Reshaping a nanobody against a PqqD family protein

The starting design is a nanobody of 125 residues, modelled against the strands and an adjoining loop of a PqqD family protein from Chlorobiaceae. All structures and binding outcomes here are computed, and none has been measured in an experiment.

Target sequence: MSYQRSPDALHAEVNGSLILMNVESLAYFEFNDVAKRIWDLLSDGVLSEERIIAILVGEYDVEPERCQTAVATFLKQALEKGFLVKA

Starting nanobody: QVQLQESGGGLVQAGGSLRLSCAASGRTSDIFLMGWFRKAPGKEREFVAAIIIEFGDEYYADSVKGRFAFSRDNAKNTVYLQMNSLKPEDTAVYYCVAVLLTRDENGRLVANDYWGQGTQVTVSS

Here is the predicted structure of the unmutated complex.
């Protein structure tokens, strides 16, 4: 499954915190470190879940299963709230 | 806690222009975003445009890009939507929205949206 940023999603800093918002639904999400990195990786276009996991495992020196769970959790929330779309 | 007053709707011929305004009152310091949505009969409410108040970033639906533009009063409690090259498919009730972001007792972001009463825009062919 591959993902890209939704054209209706924005990111902004509010009172020192970074947030995502879908301007059509007004859904929002406050970034954590993993979500921020995934969002940044998608700035250039489309990536698969497997590729995102591979990049993050290489960057964070964490067990692949924990990384897979964190990535899957964010991607599910991002699809539901309209921050990402399937490519 | 925030009240929105819209104006500027009306009847115009295709190709014409209108300028909508939305004045916010009340607890306006917490406003993160102001925007416009529209509802045509038989259709779902759809996004038109939004502006992030602090940073000035503007977002537009694809159907209105290049034709609609934001501007603001220096007081920053009023936003305007300049609508040019209007088409019959732009006919709708236009609603202003303000989104306020605050934090709860646990530090979590909470969004509250406030809506204006709507102003009718009718574009005749």
């Amino acid at each position: 499954m591959s993902y890209q940023r939704s054209p209706d999603a924005l990111h902004a800093e509010v009172n020192g915190s970074l947030i995502l918002m879908n301007v059509e639904s007004l859904a929002y999400f406050e970034f954590n470190d993993v979500a921020k990195r995934i969002w940044d990786l998608l700035s250039d276009g489309v990536l698969s879940e497997e590729r995102i996991i591979a990049i993050l495992v290489g960057e964070y020196d964490v067990e692949p299963e924990r990384c897979q769970t964190a990535v899957a959790t964010f991607l599910k929330q991002a699809l539901e709230k309209g921050f990402l779309v399937k490519a | 806690q925030v009240q929105l007053q819209e104006s500027g709707g009306g009847l115009v011929q295709a190709g014409g222009s209108l300028r909508l305004s939305c004045a916010a009152s009340g607890r306006t310091s917490d406003i993160f975003l102001m925007g416009w949505f529209r509802k045509a009969p038989g259709k779902e409410r759809e996004f038109v445009a939004a502006i992030i108040i602090e940073f000035g970033d503007e977002y537009y639906a694809d159907s209105v890009k290049g034709r609609f533009a934001f501007s603001r009063d220096n007081a920053k409690n009023t936003v305007y939507l300049q609508m040019n090259s209007l088409k019959p498919e732009d006919t709708a009730v236009y609603y202003c929205v303000a989104v306020l972001l605050t934090r709860d007792e646990n530090g979590r972001l909470v969004a509250n949206d406030y809506w204006g009463q709507g102003t009718q825009v009718t574009v005749s062919s």

Residues are numbered sequentially along each chain, without an antibody numbering scheme. The nanobody's F32, in CDR1, covers a hydrophobic patch formed by target L10, A12, V14, I19 and M21. CDR2 meets target L10, while framework residues F37 and F47 lie over target V23, E24 and L26. CDR3 reaches from target V14 to L26, Y28 and E30. Each variant is made from, and compared with, the best design so far, called the working design. Replacements are always in the nanobody.

The first variant is E54I, in CDR2, where the glutamate only grazes target E13. The modelled interaction gets much weaker, and no reliable binding pose emerges. So slight a contact does not explain the loss.

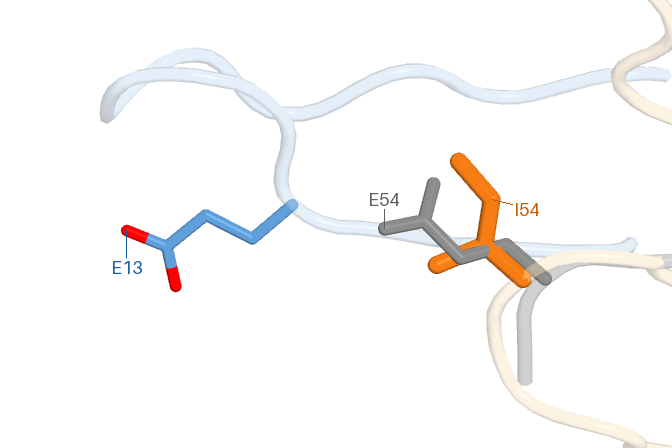
E54I near target E13, with the old side chain in gray, the new one in orange and target residues in blue. Dashes in these pictures mark polar contacts in a single prediction; the description keeps to bonds found in a majority of the models.

D113H changes a CDR3 aspartate that rests against target L26. It is predicted to strengthen binding and joins the working design. Histidine touches the same leucine, so the benefit may come from removing a charge beside a nonpolar side chain.

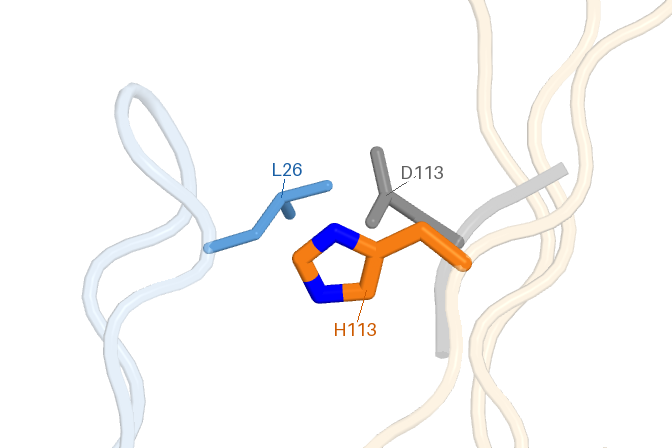
D113H beside target L26.

H113L next puts leucine in place of that histidine on target L26. This variant ranks lower. The contact persists, which suggests that hydrophobicity alone is not enough here and that shape may also matter.

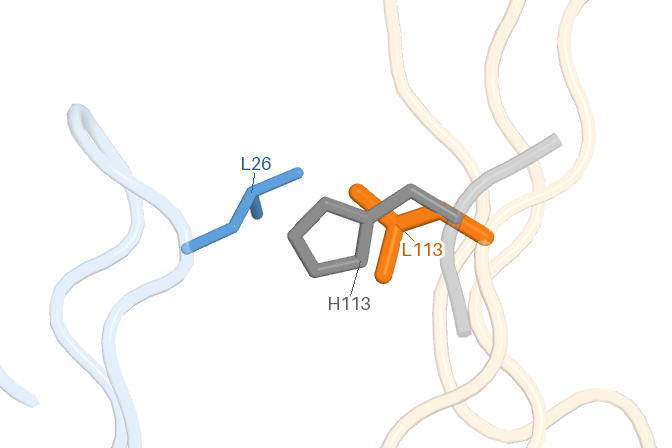
H113L beside target L26.

L101M alters a CDR3 leucine lying on target V14. The variant is a better predicted binder and is carried forward. Methionine keeps V14, reaches target Y28 and makes a backbone hydrogen bond with target N15. Its longer, flexible side chain probably fits this surface more easily.

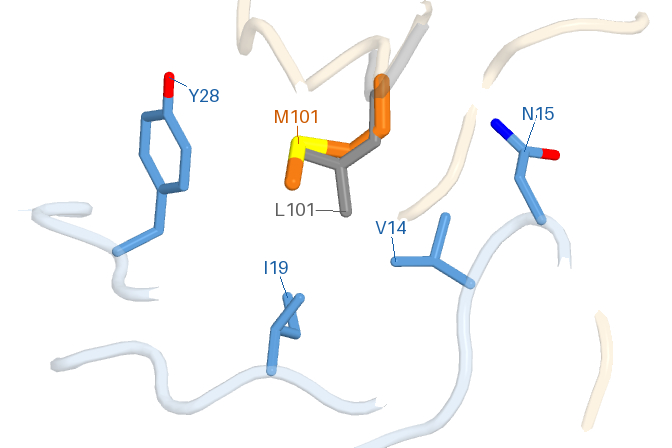
L101M with target V14, N15, I19 and Y28.

I52N, T102S, L109V and V110N are tried together. I52 sits on target L10, T102 has no stable contact, L109 leans on E30 and forms a backbone hydrogen bond with Y28, and V110 brushes Y28. The set is predicted to impair binding. V109 keeps its predecessor's contacts and adds target I19, but N52 only skims L10, H11 and A12. Lost nonpolar packing at position 52 may contribute, although no replacement is isolated.

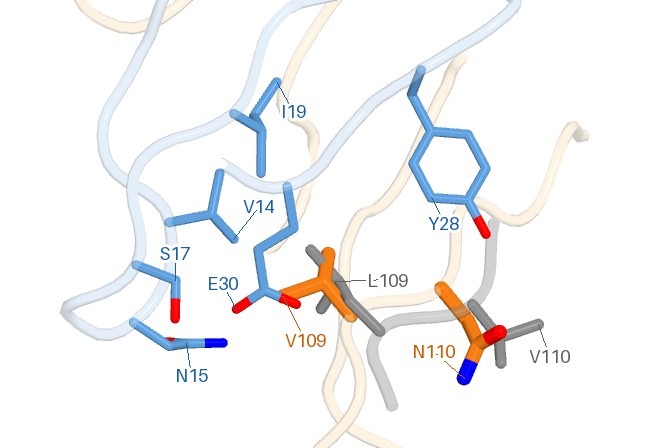
L109V and V110N with target V14, N15, S17, I19, Y28 and E30.

A111M enlarges a CDR3 alanine that meets target Y28 through both packing and a backbone hydrogen bond. The modelled interaction gets weaker. Methionine retains both and adds target L26, so the contacts offer no clear reason.

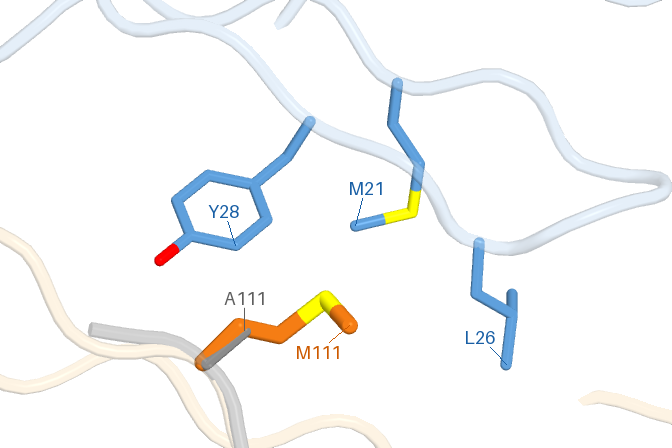
A111M with target M21, L26 and Y28.

Another variant combines F32R, T102Y, V110Y and A111I. F32 covers target A12, V14, I19 and M21, T102 makes no lasting contact, V110 is at the edge of Y28, and A111 lies against it. The result is a far poorer predicted binder, without a dependable pose. Arginine on a hydrophobic patch is a plausible cause, as is crowding from the other, bulkier side chains.

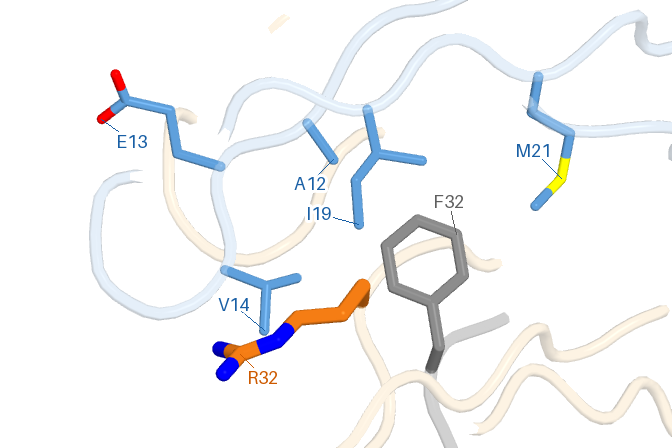
F32R with target A12, E13, V14, I19 and M21.

F55W, Y59V, R103I and A111P span CDR2 and CDR3. F55 grazes target E13, Y59 rests on L10, R103 has a hydrogen bond to S17 and a salt bridge to E30, and A111 bonds to Y28. This combination ranks far lower. W55, V59 and I103 now lie against target E13, V23 and N15, respectively, but the polar links of R103 are gone. Proline, which has no amide hydrogen, also loses the backbone bond to Y28. Either loss could matter.

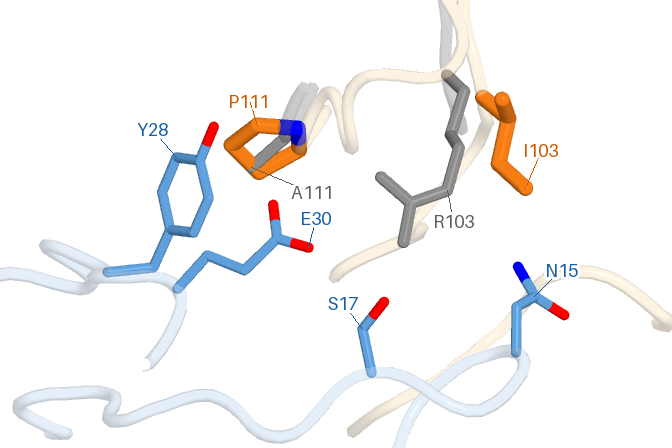
R103I and A111P with target N15, S17, Y28 and E30.

M101D and L109N change two CDR3 residues, the first in contact with target V14, N15 and Y28, the second with Y28 and E30. The pair is predicted to weaken binding sharply, and the model finds no convincing pose. Burying polar groups on this largely nonpolar surface is probably costly, and the aspartate may also be repelled by E30.

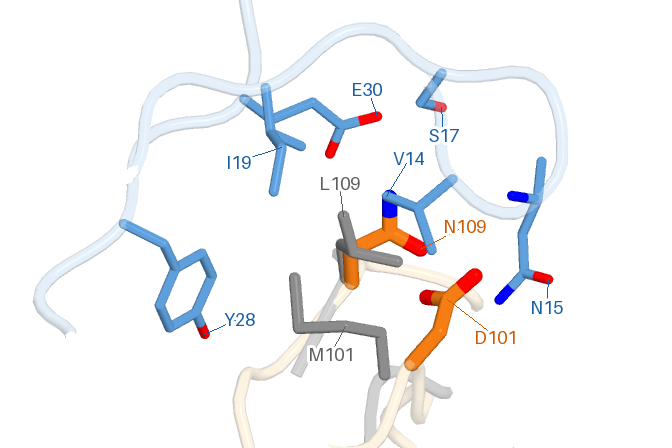
M101D and L109N, laid onto the earlier design's pose, with target V14, N15, S17, I19, Y28 and E30.

H113F exchanges the histidine on target L26 for a larger ring. It is a poorer predicted binder. Phenylalanine adds target M21, but nanobody F37 loses E24, V99 loses L26, and L109 loses its backbone bond to Y28. In these surroundings the ring seems to unsettle other contacts.

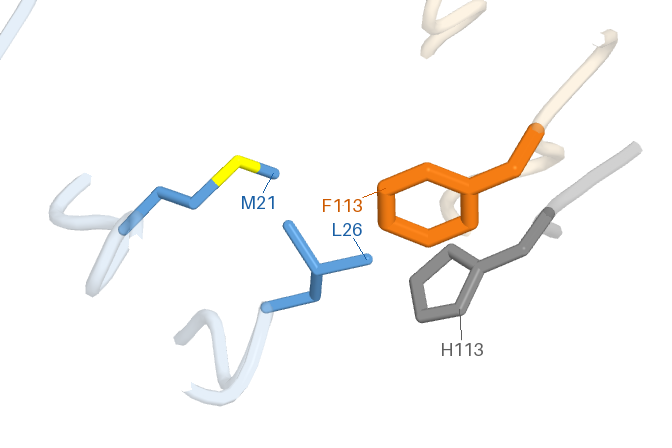
H113F with target M21 and L26.

F32L removes the aromatic ring from target A12, V14, I19 and M21. The variant ranks lower. Leucine holds only M21, and although nanobody V99 also reaches that residue, A111 loses its backbone bond to Y28. The smaller side chain apparently covers too little of the patch.

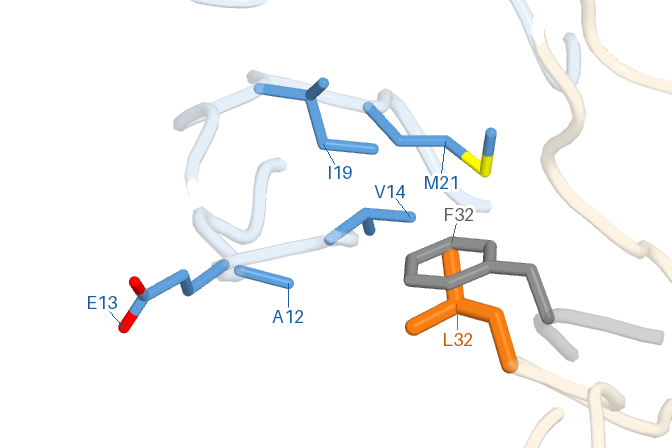
F32L with target A12, E13, V14, I19 and M21.

V97L, L109V, A111M and H113F all fall in CDR3. V97 scarcely reaches target L26, H113 rests on it, and L109 and A111 both bond to Y28 through the backbone. Together they are predicted to improve binding, and all four enter the working design. L97 now presses on target L26, V109 on Y28 and E30, M111 on M21 and Y28, and F113 on M21, L26 and Y28. Nanobody W115 also gains L26 and Y59 bonds to the backbone of H11, while F32 gives up V14, I19 and M21. Since A111M and H113F each ranked lower alone, the gain probably reflects a joint repacking.

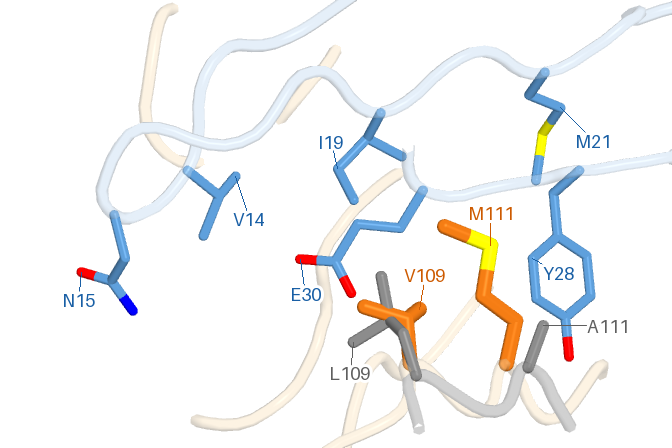
L109V and A111M with target V14, N15, I19, M21, Y28 and E30.

E54I returns, paired with F55N. E54 now has no persistent contact, and F55 lies on target A12. The modelled interaction gets stronger, and both replacements are kept. The new residues touch the target only lightly, but nanobody I52 settles on A12, F32 regains I19, and Y59 adds a hydrogen bond to H11. The effect may therefore be indirect. E54I fared very differently alone in the starting design, so context seems to count.

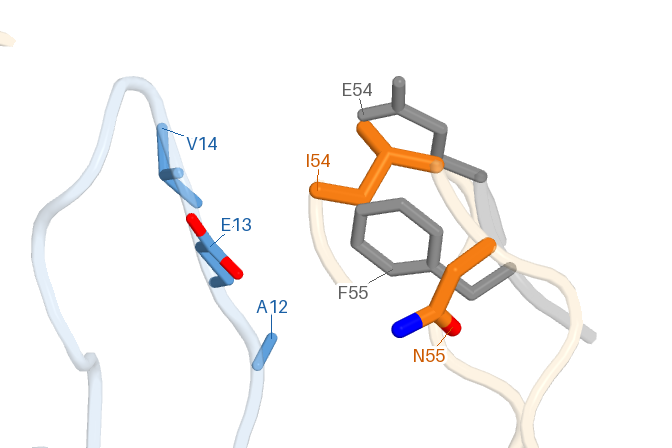
E54I and F55N with target A12, E13 and V14.

M111S shortens the methionine that spans target M21 and Y28. Predicted binding becomes much weaker. Serine keeps the Y28 contacts and adds a hydrogen bond there, but leaves M21, while nanobody M101 loses V14 and gains Y28. In the repacked CDR3, a new polar bond apparently cannot replace the methionine's bulk.

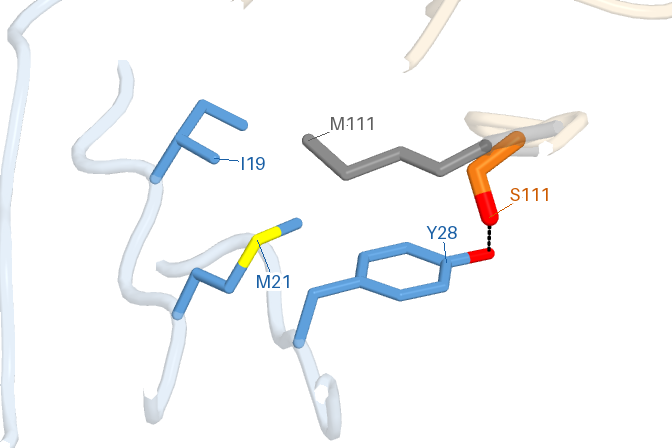
M111S with target I19, M21 and Y28.

F32L, Y59I, V99M and R103L form the next variant. F32 covers target A12 and I19, Y59 rests on L10 and bonds to H11, V99 brushes M21, and R103 pairs with E30. It ranks much lower. M99 gains a firmer contact with M21, but L32 hardly meets the target, I59 keeps only L10, and the salt bridge disappears. These losses probably outweigh the gain, though their shares are unknown.

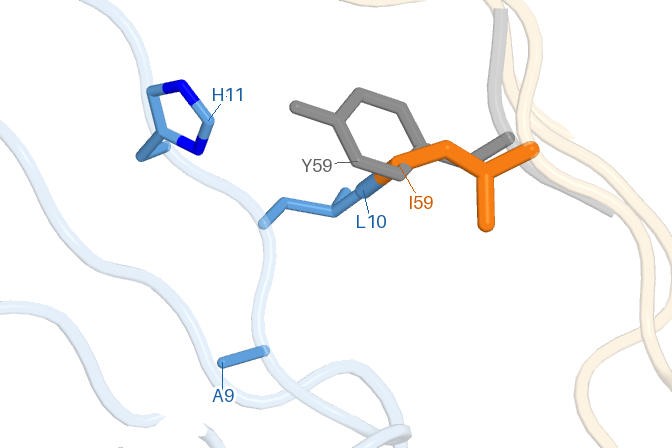
Y59I with target A9, L10 and H11.

F32I places a branched side chain where the ring meets target A12 and I19. It is predicted to weaken binding. Isoleucine makes no sustained contact, again suggesting that the ring's reach is needed.

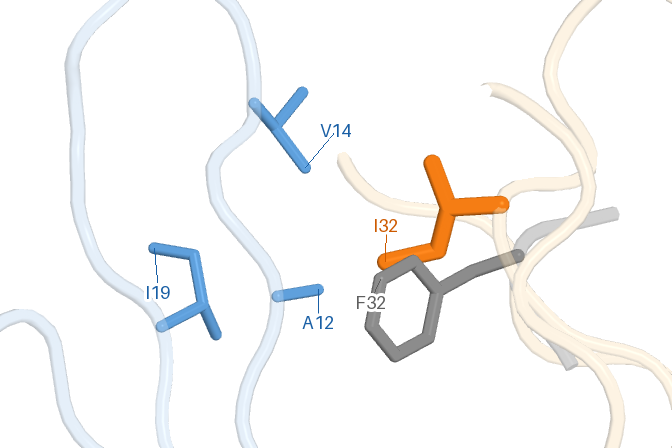
F32I with target A12, V14 and I19.

F32I is then combined with I52F, changing two residues that both touch target A12. This too is a poorer predicted binder. F52 spreads over target L10, H11 and A12, but I32 stays out of contact, Y59 loses a bond to H11, and M111 leaves M21. A ring at position 52 does not appear to substitute for one at 32.

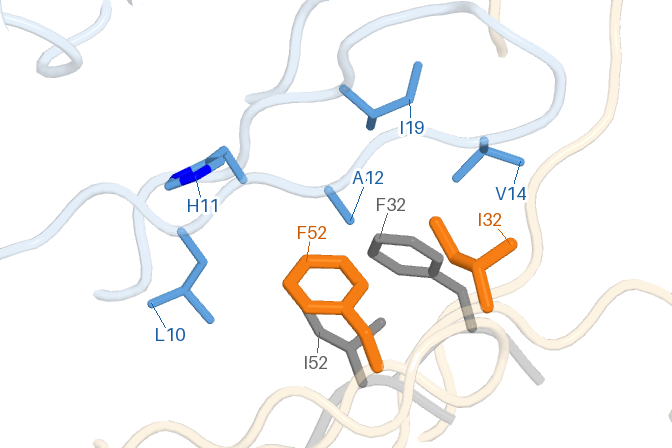
F32I and I52F with target L10, H11, A12, V14 and I19.

The best design overall carries E54I, F55N, V97L, L101M, L109V, A111M and D113F. It is a far better predicted binder than the starting nanobody, and its interface is modelled with confidence.

Final nanobody: QVQLQESGGGLVQAGGSLRLSCAASGRTSDIFLMGWFRKAPGKEREFVAAIIIINGDEYYADSVKGRFAFSRDNAKNTVYLQMNSLKPEDTAVYYCLAVLMTRDENGRVVMNFYWGQGTQVTVSS

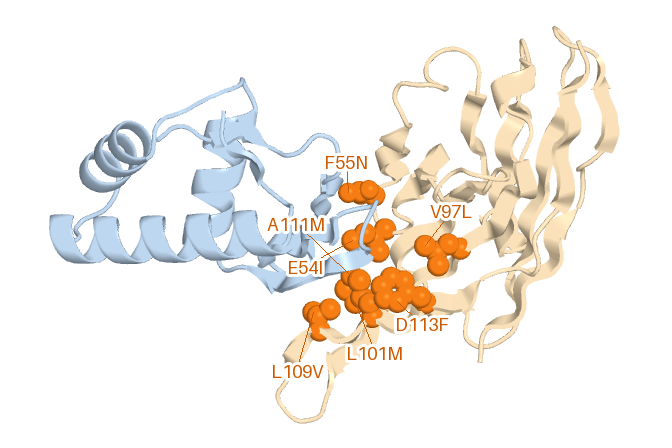
The final complex, with the target in pale blue, the nanobody in pale orange and side chains that differ from the start as orange spheres.

For this target, the predictions favor broad nonpolar coverage of the strands. That means phenylalanine at nanobody position 32 over target A12 and I19, isoleucine at 52 on A12, and methionine at 101 over V14 and I19. Around target M21, L26 and Y28, they favor L97, V109, M111 and F113 as a group. The polar links worth retaining are Y59 to target H11, R103 to target E30 and the backbone bond from position 111 to target Y28, although none is tested in isolation. The predictions argue against smaller or charged residues at 32, polar residues at 101 and 109 together, and serine at 111 in the repacked loop. They also caution against adding bulk at 111 or 113 without adjusting the neighboring residues.